Student: The target is a DUF2922 domain-containing protein from Allisonella histaminiformans.

Target sequence: MAETKKLKMVFSTDANTHLNLTIPNPKEGLTLAGAREAATSMIPVLMTSKGAKAAALDRAVLVTTTEEELQ

Starting nanobody sequence: QVKLEESGGGSVQAGGSLRLSCAASGHTDIILAMGWFRQVPGKEREGVARINVKQRSTWYADSVRDRFTISQDNAKNTVYLQMNSLKLEDTAIYYCTLHGLRTKGPLRLIEVWGQGTQVTVSS

Predicted complex (target, then binder):
């Protein structure tokens, strides 16, 4: 059985659009508080492909994908 | 452990061009952005240009817009700053910067600076 995890961070922008950032293999035990703290530091750096600036973290989602081989 | 290696600085007459390059080496988890700041001695550093690597979006300070172009070399973690129509006021120490995201421990932004390269524009 194989399992992979990734963190999807969704930011709102100053143009009422969204910016998604996907982080592979996040550390076990990541909390919302930890994700929010990192997001605060990231916001000044992030822009969308159209130049909209990140403004706030809307949500952080832990995505788990499991593969199971049939017999 | 990420290191930035800058090159391409030097002296040029006003109206001329220079191309700076900056290569990131060492291990980094995720690169969010690379770019350039500059500093005239006795003044505060100012941002010049930035590229968001995944989004491929660019930002420029108003003072350099349409004269400078930042670009990236695909998977080589290298950015270039093409500086055209250089002016006396572009004389400064130019610093490459990298903003990355450390993911192996607590999720944390990393900011890395190069050693700086002098650009001198003379009349």
């Amino acid at each position: 059985m194989a399992e992979t995890k990734k963190l999807k961070m969704v930011f709102s922008t100053d143009a009422n659009t969204h910016l998604n950032l996907t982080i592979p293999n996040p550390k076990e035990g990541l909390t919302l508080a930890g994700a929010r703290e990192a997001a605060t530091s990231m916001i000044p750096v992030l822009m969308t492909s159209k130049g909209a600036k990140a403004a706030a973290l809307d949500r952080a989602v832990l995505v788990t994908t499991t593969e199971e081989e049939l017999q | 452990q990420v290191k930035l290696e800058e090159s391409g600085g030097g002296s040029v007459q006003a109206g001329g061009s220079l191309r700076l390059s900056c290569a990131a080496s060492g291990h980094t988890d995720i690169i969010l952005a690379m770019g350039w700041f500059r500093q005239v001695p006795g003044k505060e550093r100012e941002g010049v240009a930035r590229i968001n690597v995944k989004q491929r979006s660019t930002w420029y300070a108003d003072s350099v817009r349409d004269r400078f172009t930042i670009s990236q070399d695909n998977a080589k973690n290298t950015v270039y700053l093409q500086m055209n129509s250089l002016k006396l006021e572009d004389t400064a120490i130019y610093y490459c910067t990298l903003h990355g995201l450390r993911t192996k421990g607590p999720l944390r932004l990393i900011e890395v600076w190069g050693q700086g390269t002098q650009v001198t524009v003379s009349s």

Tutor: Every structure here is computed rather than measured, as is every gain, loss or lack of effect.

Student: Numbering each chain sequentially, what does Leu32His + Arg50Gly + Gly105Gln do to the nanobody?

Tutor: Leu32 in CDR1 rests against target Leu21 and Met42, Arg50 in CDR2 grazes target Pro44 and Val45, and Gly105 in CDR3 grazes target Lys27. The variant is predicted to be very harmful, with no reliable binding pose. Polar histidine may suit that greasy patch poorly, though the changes cannot be separated.

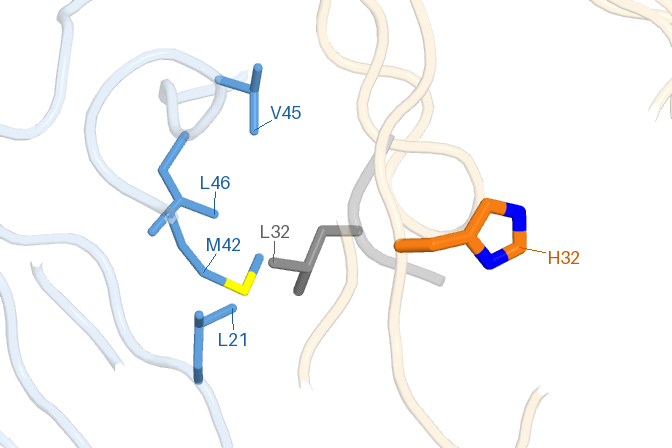
Leu32His near target Leu21, Met42, Val45 and Leu46, with the old side chain gray, the new one orange and target residues blue. These views use one predicted model apiece and draw its polar contacts as dashes; the description keeps to bonds found in a majority of the models.

Student: What about Gly105Glu + Leu109Ile?

Tutor: Gly105 skims target Lys27, and Leu109 lies against Ser41 on the target's helix. This pair is predicted to be very harmful too, leaving no trustworthy pose. Both variants replace Gly105, so CDR3 may need glycine's flexibility there.

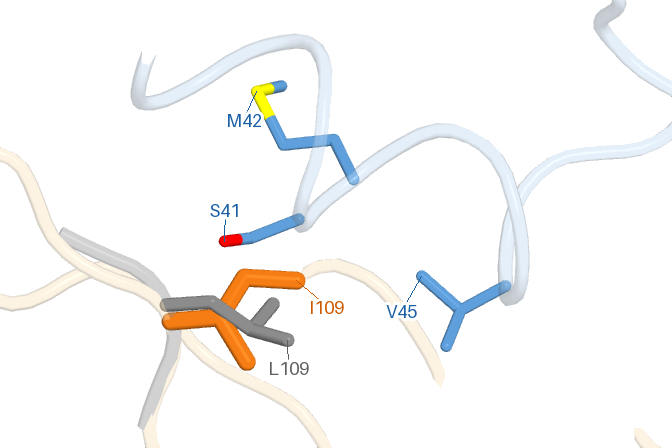
Leu109Ile near target Ser41, Met42 and Val45.

Student: And Ser57Asp + Leu101Phe?

Tutor: Ser57 hydrogen-bonds to the backbone of target Thr48 and touches Ser49, while Leu101 sits against target Ile23 and Met42. The prediction is severe harm, without a dependable pose. A charge beside the target's loop or an oversized ring could be responsible.

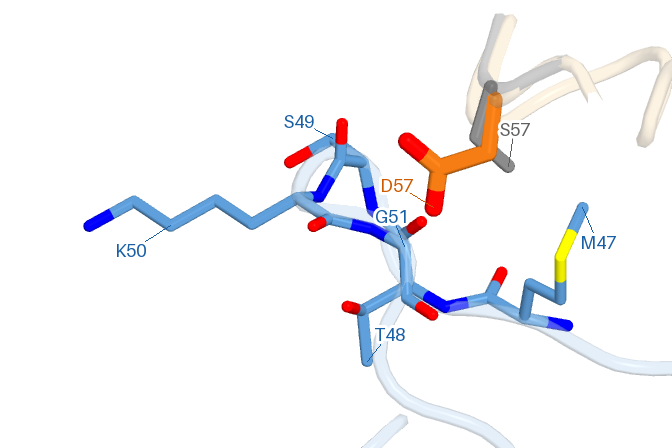
Ser57Asp near target Met47, Thr48 and Ser49, with the variant laid onto the earlier design's pose.

Student: How does Gln55Ile + Ser57Val + Leu109Phe fare?

Tutor: Gln55 leans on target Thr48, Ser57 bonds to that residue's backbone, and Leu109 meets target Ser41. The set is predicted to be very harmful, and no convincing complex forms. Branched, nonpolar side chains may fit poorly against this loop.

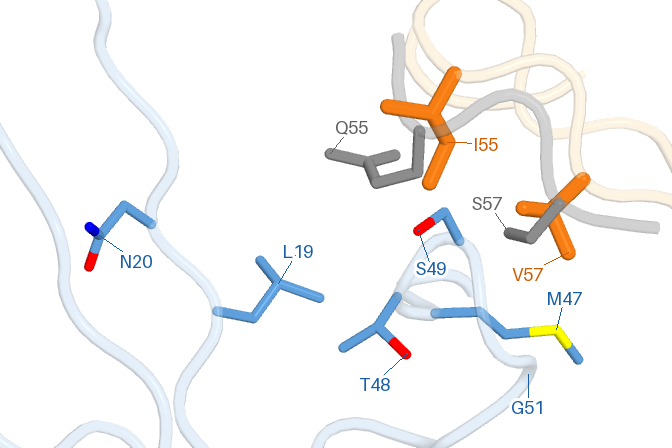
Ser57Val and Gln55Ile near target Leu19, Asn20, Met47 and Thr48.

Student: What happens with Ile30Thr + Leu109Phe?

Tutor: Ile30 contacts Ile23 on the target's strand, and Leu109 contacts target Ser41. This is predicted to be harmless but no improvement, so the starting design stays. Phe109 adds target Met42, whereas Thr30 only brushes target Ile23 and Pro24. Gain and loss may cancel, and Phe109 alone probably does not explain the previous collapse.

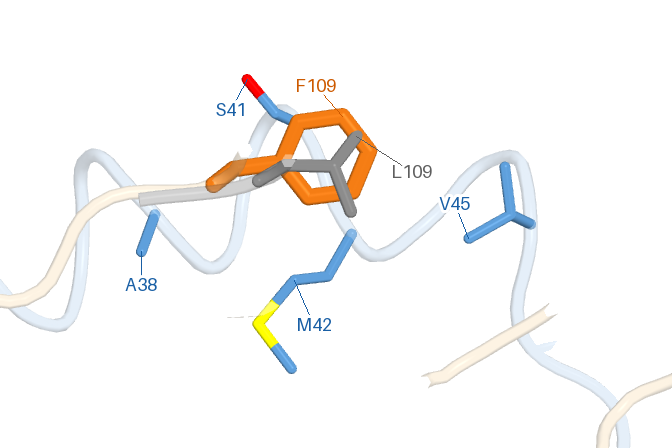
Leu109Phe near target Ala38, Ser41, Met42 and Val45.

Student: And Asn52Ala + Lys54Pro + Thr103Leu?

Tutor: Asn52 hydrogen-bonds to the backbone of target Val45 and touches Met47. Lys54 grazes target Leu21, and Thr103 meets target Ile23. Together they are predicted to be very harmful, with no credible pose. Proline might distort CDR2, and alanine leaves less side chain to meet the target.

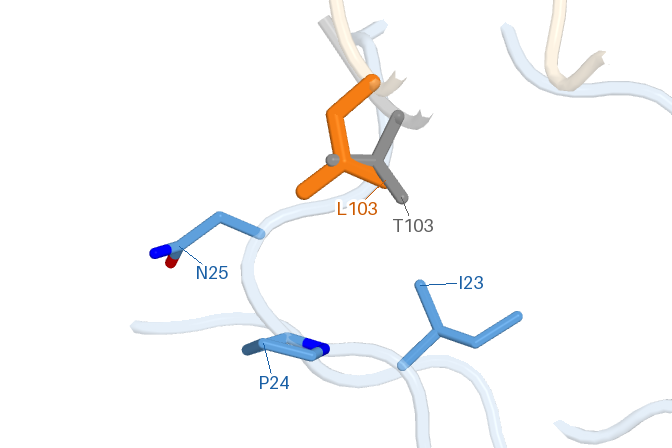
Thr103Leu near target Ile23, Pro24 and Asn25.

Student: What does Lys54Tyr + Leu109Phe do?

Tutor: Lys54 hardly reaches target Leu21, and Leu109 touches target Ser41. The variant is predicted to be harmful. Yet Tyr54 now lies against target Leu21, and Phe109 spans target Ser41, Met42 and Val45, so contacts do not explain it. Since Phe109 was tolerated beside Thr30, tyrosine is the likelier cause.

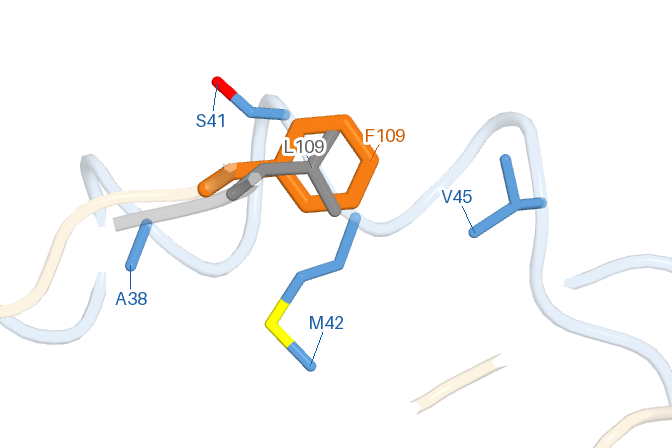
Leu109Phe near target Ala38, Ser41, Met42 and Val45.

Student: How about Arg50Tyr + Asn52Val + Thr58Phe?

Tutor: Arg50 skims target Pro44 and Val45, Asn52 bonds to the backbone of Val45, and Thr58 skims target Met47. These are predicted to be very harmful, yielding no reliable pose. Both variants that replace Arg50 have now collapsed, so it may matter more than its light contact suggests.

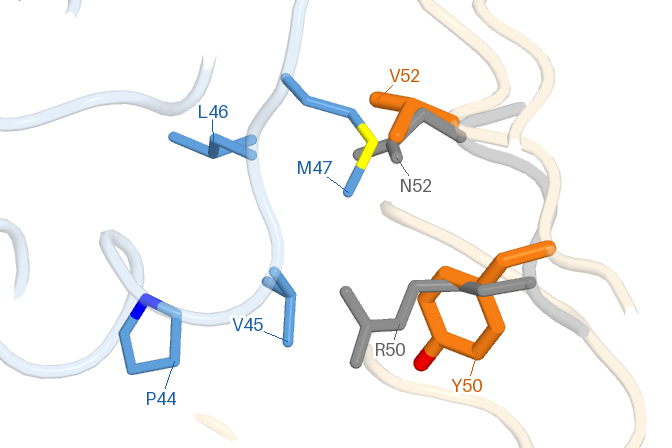
Asn52Val and Arg50Tyr near target Pro44, Val45, Leu46 and Met47.

Student: And Asn52Arg + Leu101Ile + Leu109Met?

Tutor: Asn52 meets target Val45 and Met47, Leu101 meets target Ile23 and Met42, and Leu109 meets target Ser41. Again the variant is predicted to be very harmful, and its placement is uncertain. Long, charged arginine seems ill suited to that hydrophobic stretch, although Leu101's shape may also matter.

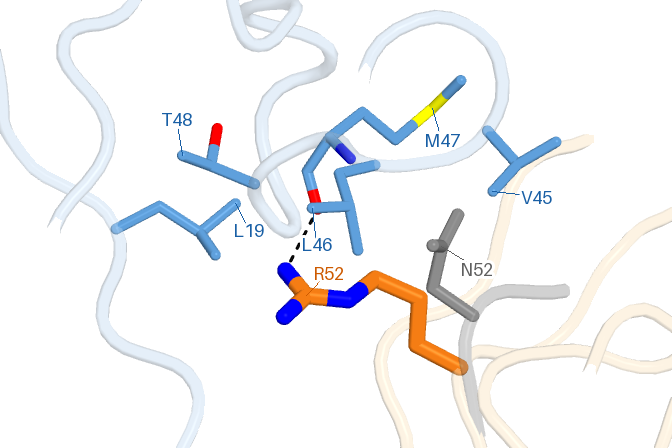
Asn52Arg near target Val45, Leu46, Met47 and Thr48.

Student: What comes of Asn52Ala + Ser57Pro?

Tutor: Asn52 and Ser57 hydrogen-bond to the target's backbone, at Val45 and Thr48 respectively. Replacing both is predicted to be very harmful, with no dependable pose. Neither new side chain can donate a hydrogen bond, and proline may also strain CDR2.

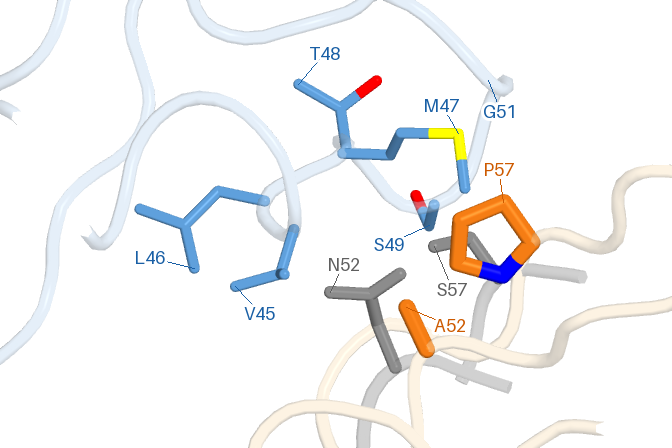
Ser57Pro and Asn52Ala near target Val45, Leu46, Met47 and Thr48.

Student: What about Lys54Gln + His99Trp + Lys104Ser?

Tutor: Lys54 and Lys104 graze target Leu21 and Lys27 respectively, and His99 rests on target Val45. This is predicted to be helpful and becomes the best design so far. Gln54 lies against target Leu21 and Thr22 and hydrogen-bonds to the backbone of Thr22. Binder Gln55 shifts from target Thr48 to Leu19 and bonds to the backbone of Asn20. Trp99 stays on target Val45, and Ser104 remains peripheral. Gripping the strand's backbone plausibly helps, but the changes share the credit.

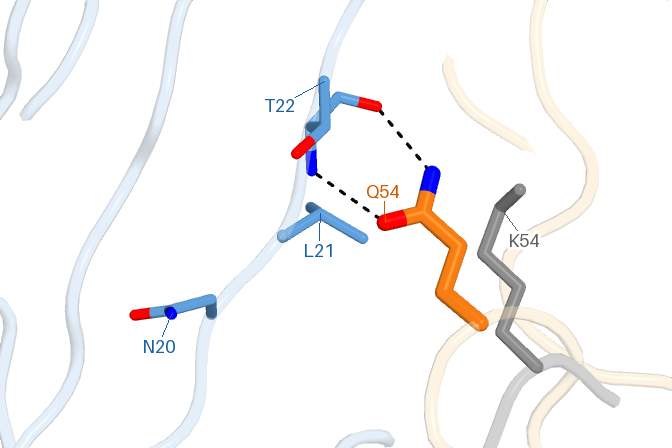
Lys54Gln near target Asn20, Leu21 and Thr22.

Student: Building on that, what does Leu107Phe + Leu109Lys do?

Tutor: Leu107 nestles among target Ile23, Leu30 and Ala38, and Leu109 touches target Ser41. The pair is predicted to be harmful. Phe107 keeps those neighbors and adds target Leu7, while Lys109 still meets Ser41. The ring may crowd the pocket or the charge may be unwelcome, but the contacts do not settle it.

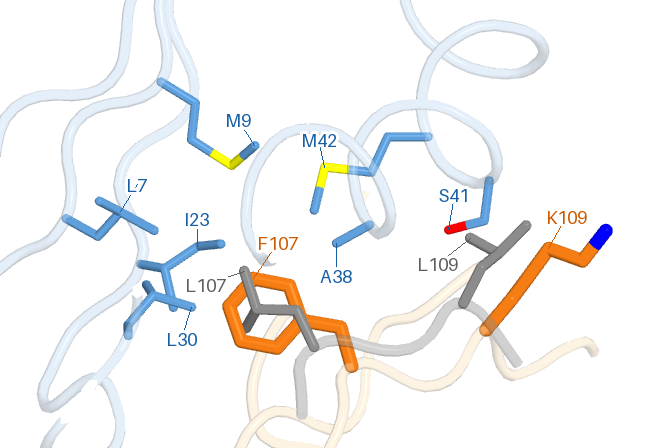
Leu107Phe and Leu109Lys near target Leu7, Ile23, Leu30, Ala38 and Ser41.

Student: And Ser57Ile + Leu107Val?

Tutor: Ser57 now bonds to the backbone of target Met47 and lies along Met47, Thr48 and Ser49. Leu107 touches target Ile23, Leu30 and Ala38. This variant is also predicted to be harmful. Ile57 loses target Met47, and Val107 keeps only target Ala38, so valine seems too short for the pocket.

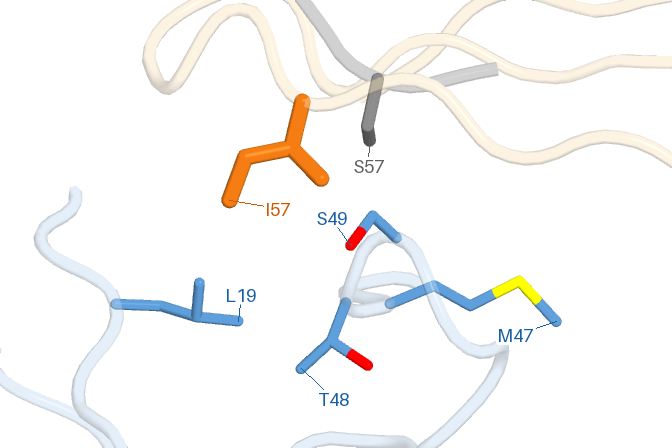
Ser57Ile near target Leu19, Met47, Thr48 and Ser49.

Student: How does Ser57Ala + Gly100Tyr + Ile110Tyr turn out?

Tutor: Ser57 has that bond to target Met47, while Gly100 and Ile110 make no lasting target contact. The combination is predicted to be helpful, giving a new best design so far. Ala57 still lies along target Met47, Thr48 and Ser49, so smallness may matter more than the hydroxyl. Binder Leu32 picks up target Met42 and Leu46, and binder Arg50 bonds to the backbone of target Val45. Neither tyrosine steadily touches the target, so any benefit from them is presumably indirect, perhaps through shaping CDR3.

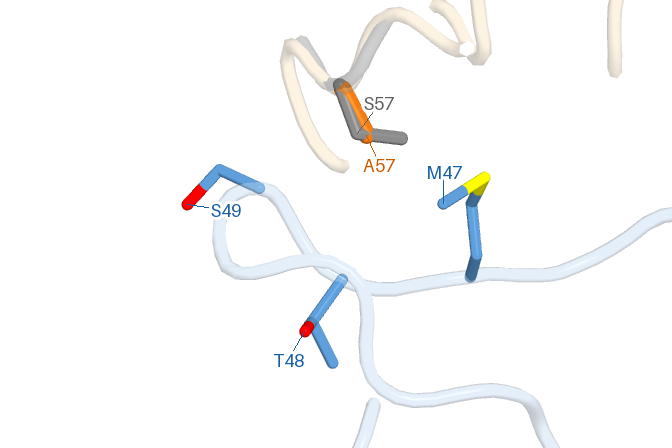
Ser57Ala near target Met47, Thr48 and Ser49.

Student: From there, what about Arg50Ala + Ser104Thr?

Tutor: Arg50 presses on target Val45 and bonds to its backbone, while Ser104 grazes target Lys27. The variant is predicted to be very harmful. Ala50 loses steady contact with the target, whereas Thr104 behaves much like serine. That points to arginine, whose long, positive side chain suits backbone carbonyls at the end of a helix.

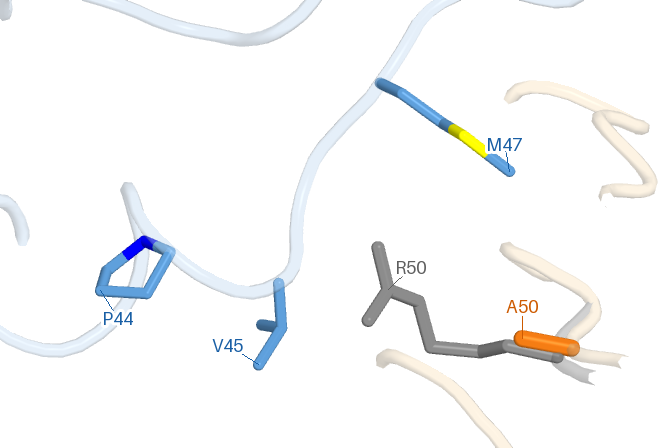
Arg50Ala near target Pro44, Val45 and Met47.

Student: And Gln54Ala + Gln55Val?

Tutor: The glutamines bond to the backbone of target Thr22 and Asn20, and touch target Leu21 and Leu19. Replacing them is predicted to be harmful. Val55 keeps Leu19, but Ala54 scarcely reaches Leu21, and both bonds vanish. The target's strand seems to want polar partners as well as packing.

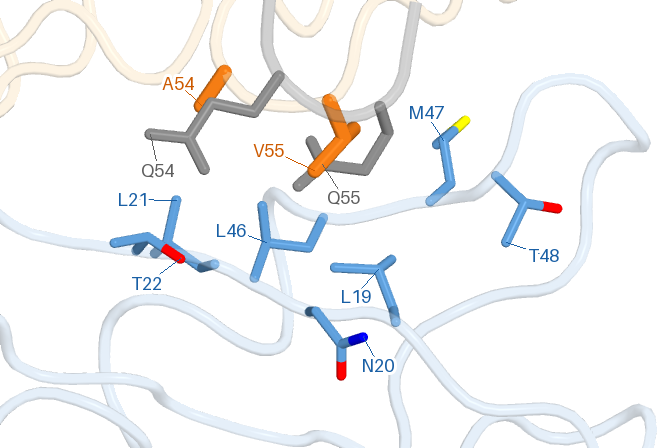
Gln55Val and Gln54Ala near target Leu19, Asn20, Leu21 and Thr22.

Student: What does Ile30Val + Asn52Val do?

Tutor: Ile30 now touches target Pro24, and Asn52 bonds to the backbone of target Val45. This pair is predicted to be helpful and is kept as the best design so far. Val30 meets target Ile23 as well as Pro24, and Val52 trades the bond for packing against target Leu46 and Met47. With binder Arg50 already bonding to Val45, a hydrophobic residue may serve better here. The earlier collapse involving Val52 came in a variant lacking Arg50.

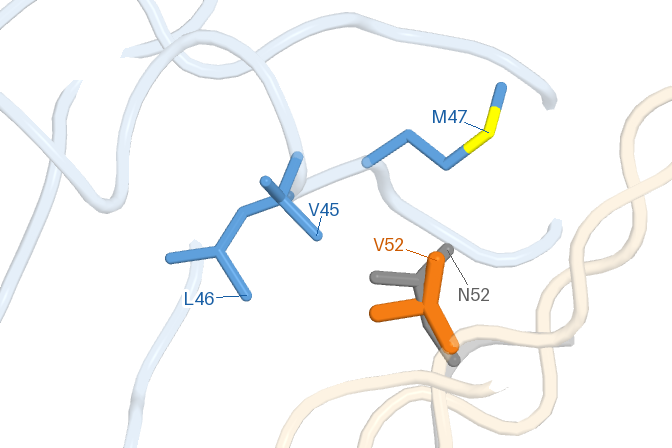
Asn52Val near target Val45, Leu46 and Met47.

Student: How about Leu107Ile + Leu109Gln?

Tutor: Leu107 sits among target Ile23, Ala38 and Met42, with Leu109 on target Ser41. The changes are predicted to be harmless, but bring no gain and are not kept. Ile107 exchanges target Met42 for Leu30, and Gln109 hydrogen-bonds to target Ser41 and the backbone of Ser41 and Met42. Meanwhile binder Val30 and Leu32 lose some packing, which may offset those bonds.

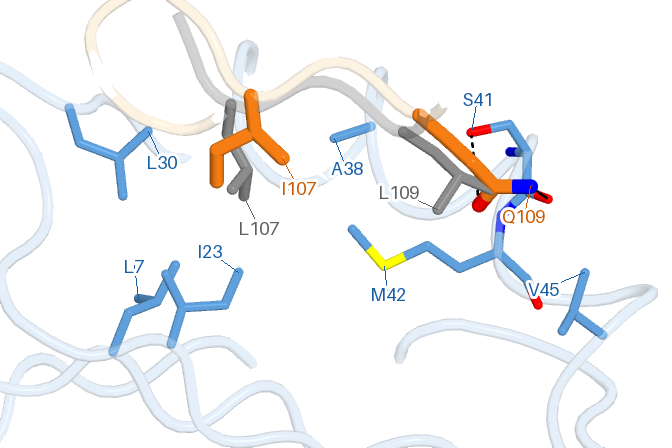
Leu107Ile and Leu109Gln near target Ile23, Leu30, Ala38, Ser41 and Met42.

Student: And Ala57Ser + Thr58Glu + Leu107Val?

Tutor: Ala57 lies on target Met47 and Thr48, Thr58 skims Met47, and Leu107 touches target Ile23, Ala38 and Met42. This set is predicted to be harmful. Ser57 regains its backbone bond to Met47 and Glu58 stays marginal, but Val107 again keeps only Ala38. An underfilled pocket is the likeliest reason.

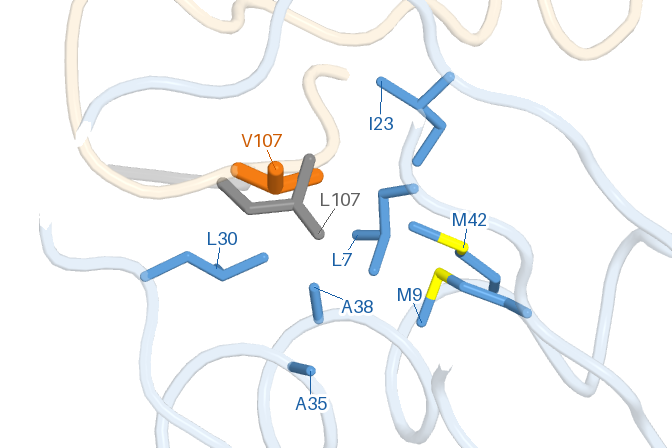
Leu107Val near target Ile23, Leu30, Ala38 and Met42.

Student: Which design is best overall?

Tutor: The one carrying Ile30Val + Asn52Val + Lys54Gln + Ser57Ala + His99Trp + Gly100Tyr + Lys104Ser + Ile110Tyr. It is predicted to be far better than the start, with a confidently modelled interface.

Final sequence: QVKLEESGGGSVQAGGSLRLSCAASGHTDVILAMGWFRQVPGKEREGVARIVVQQRATWYADSVRDRFTISQDNAKNTVYLQMNSLKLEDTAIYYCTLWYLRTSGPLRLYEVWGQGTQVTVSS

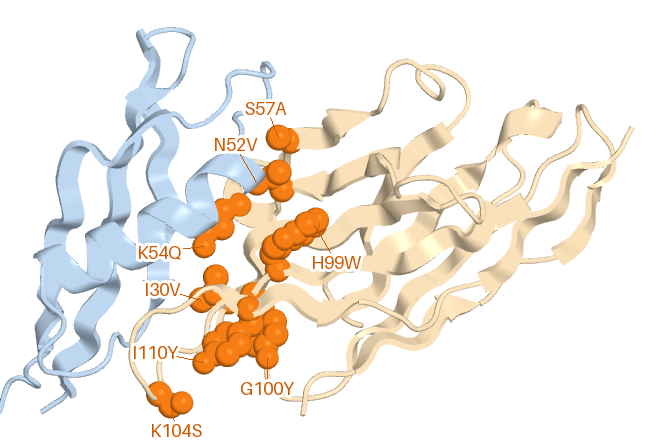
The whole final complex, with the target pale blue, the binder pale orange and side chains that differ from the start as orange spheres.

Student: So what does this target want from a binder?

Tutor: The predictions favor hydrophobic cover for the surface between its strand and helix. Binder Val30, Leu32, Leu101 and Leu107 cover target Leu21, Ile23, Pro24, Ala38 and Met42, with Trp99 on target Val45. Along target Leu46 to Thr48, they favor compact nonpolar residues at binder positions 52 and 57, beside Trp59. They also favor hydrogen bonds to the target's backbone, from Arg50 to Val45, Gln54 to Thr22 and Gln55 to Asn20. Binder position 109 looks more flexible, accepting phenylalanine or glutamine in some combinations.

Since the changes came in groups, the cautions are inferences. The predictions argue against replacing Arg50, Leu101 or Gly105, removing both glutamines, putting proline in CDR2, or placing anything larger than serine at 57. At 107 they favor leucine or isoleucine over shorter valine or bulkier phenylalanine.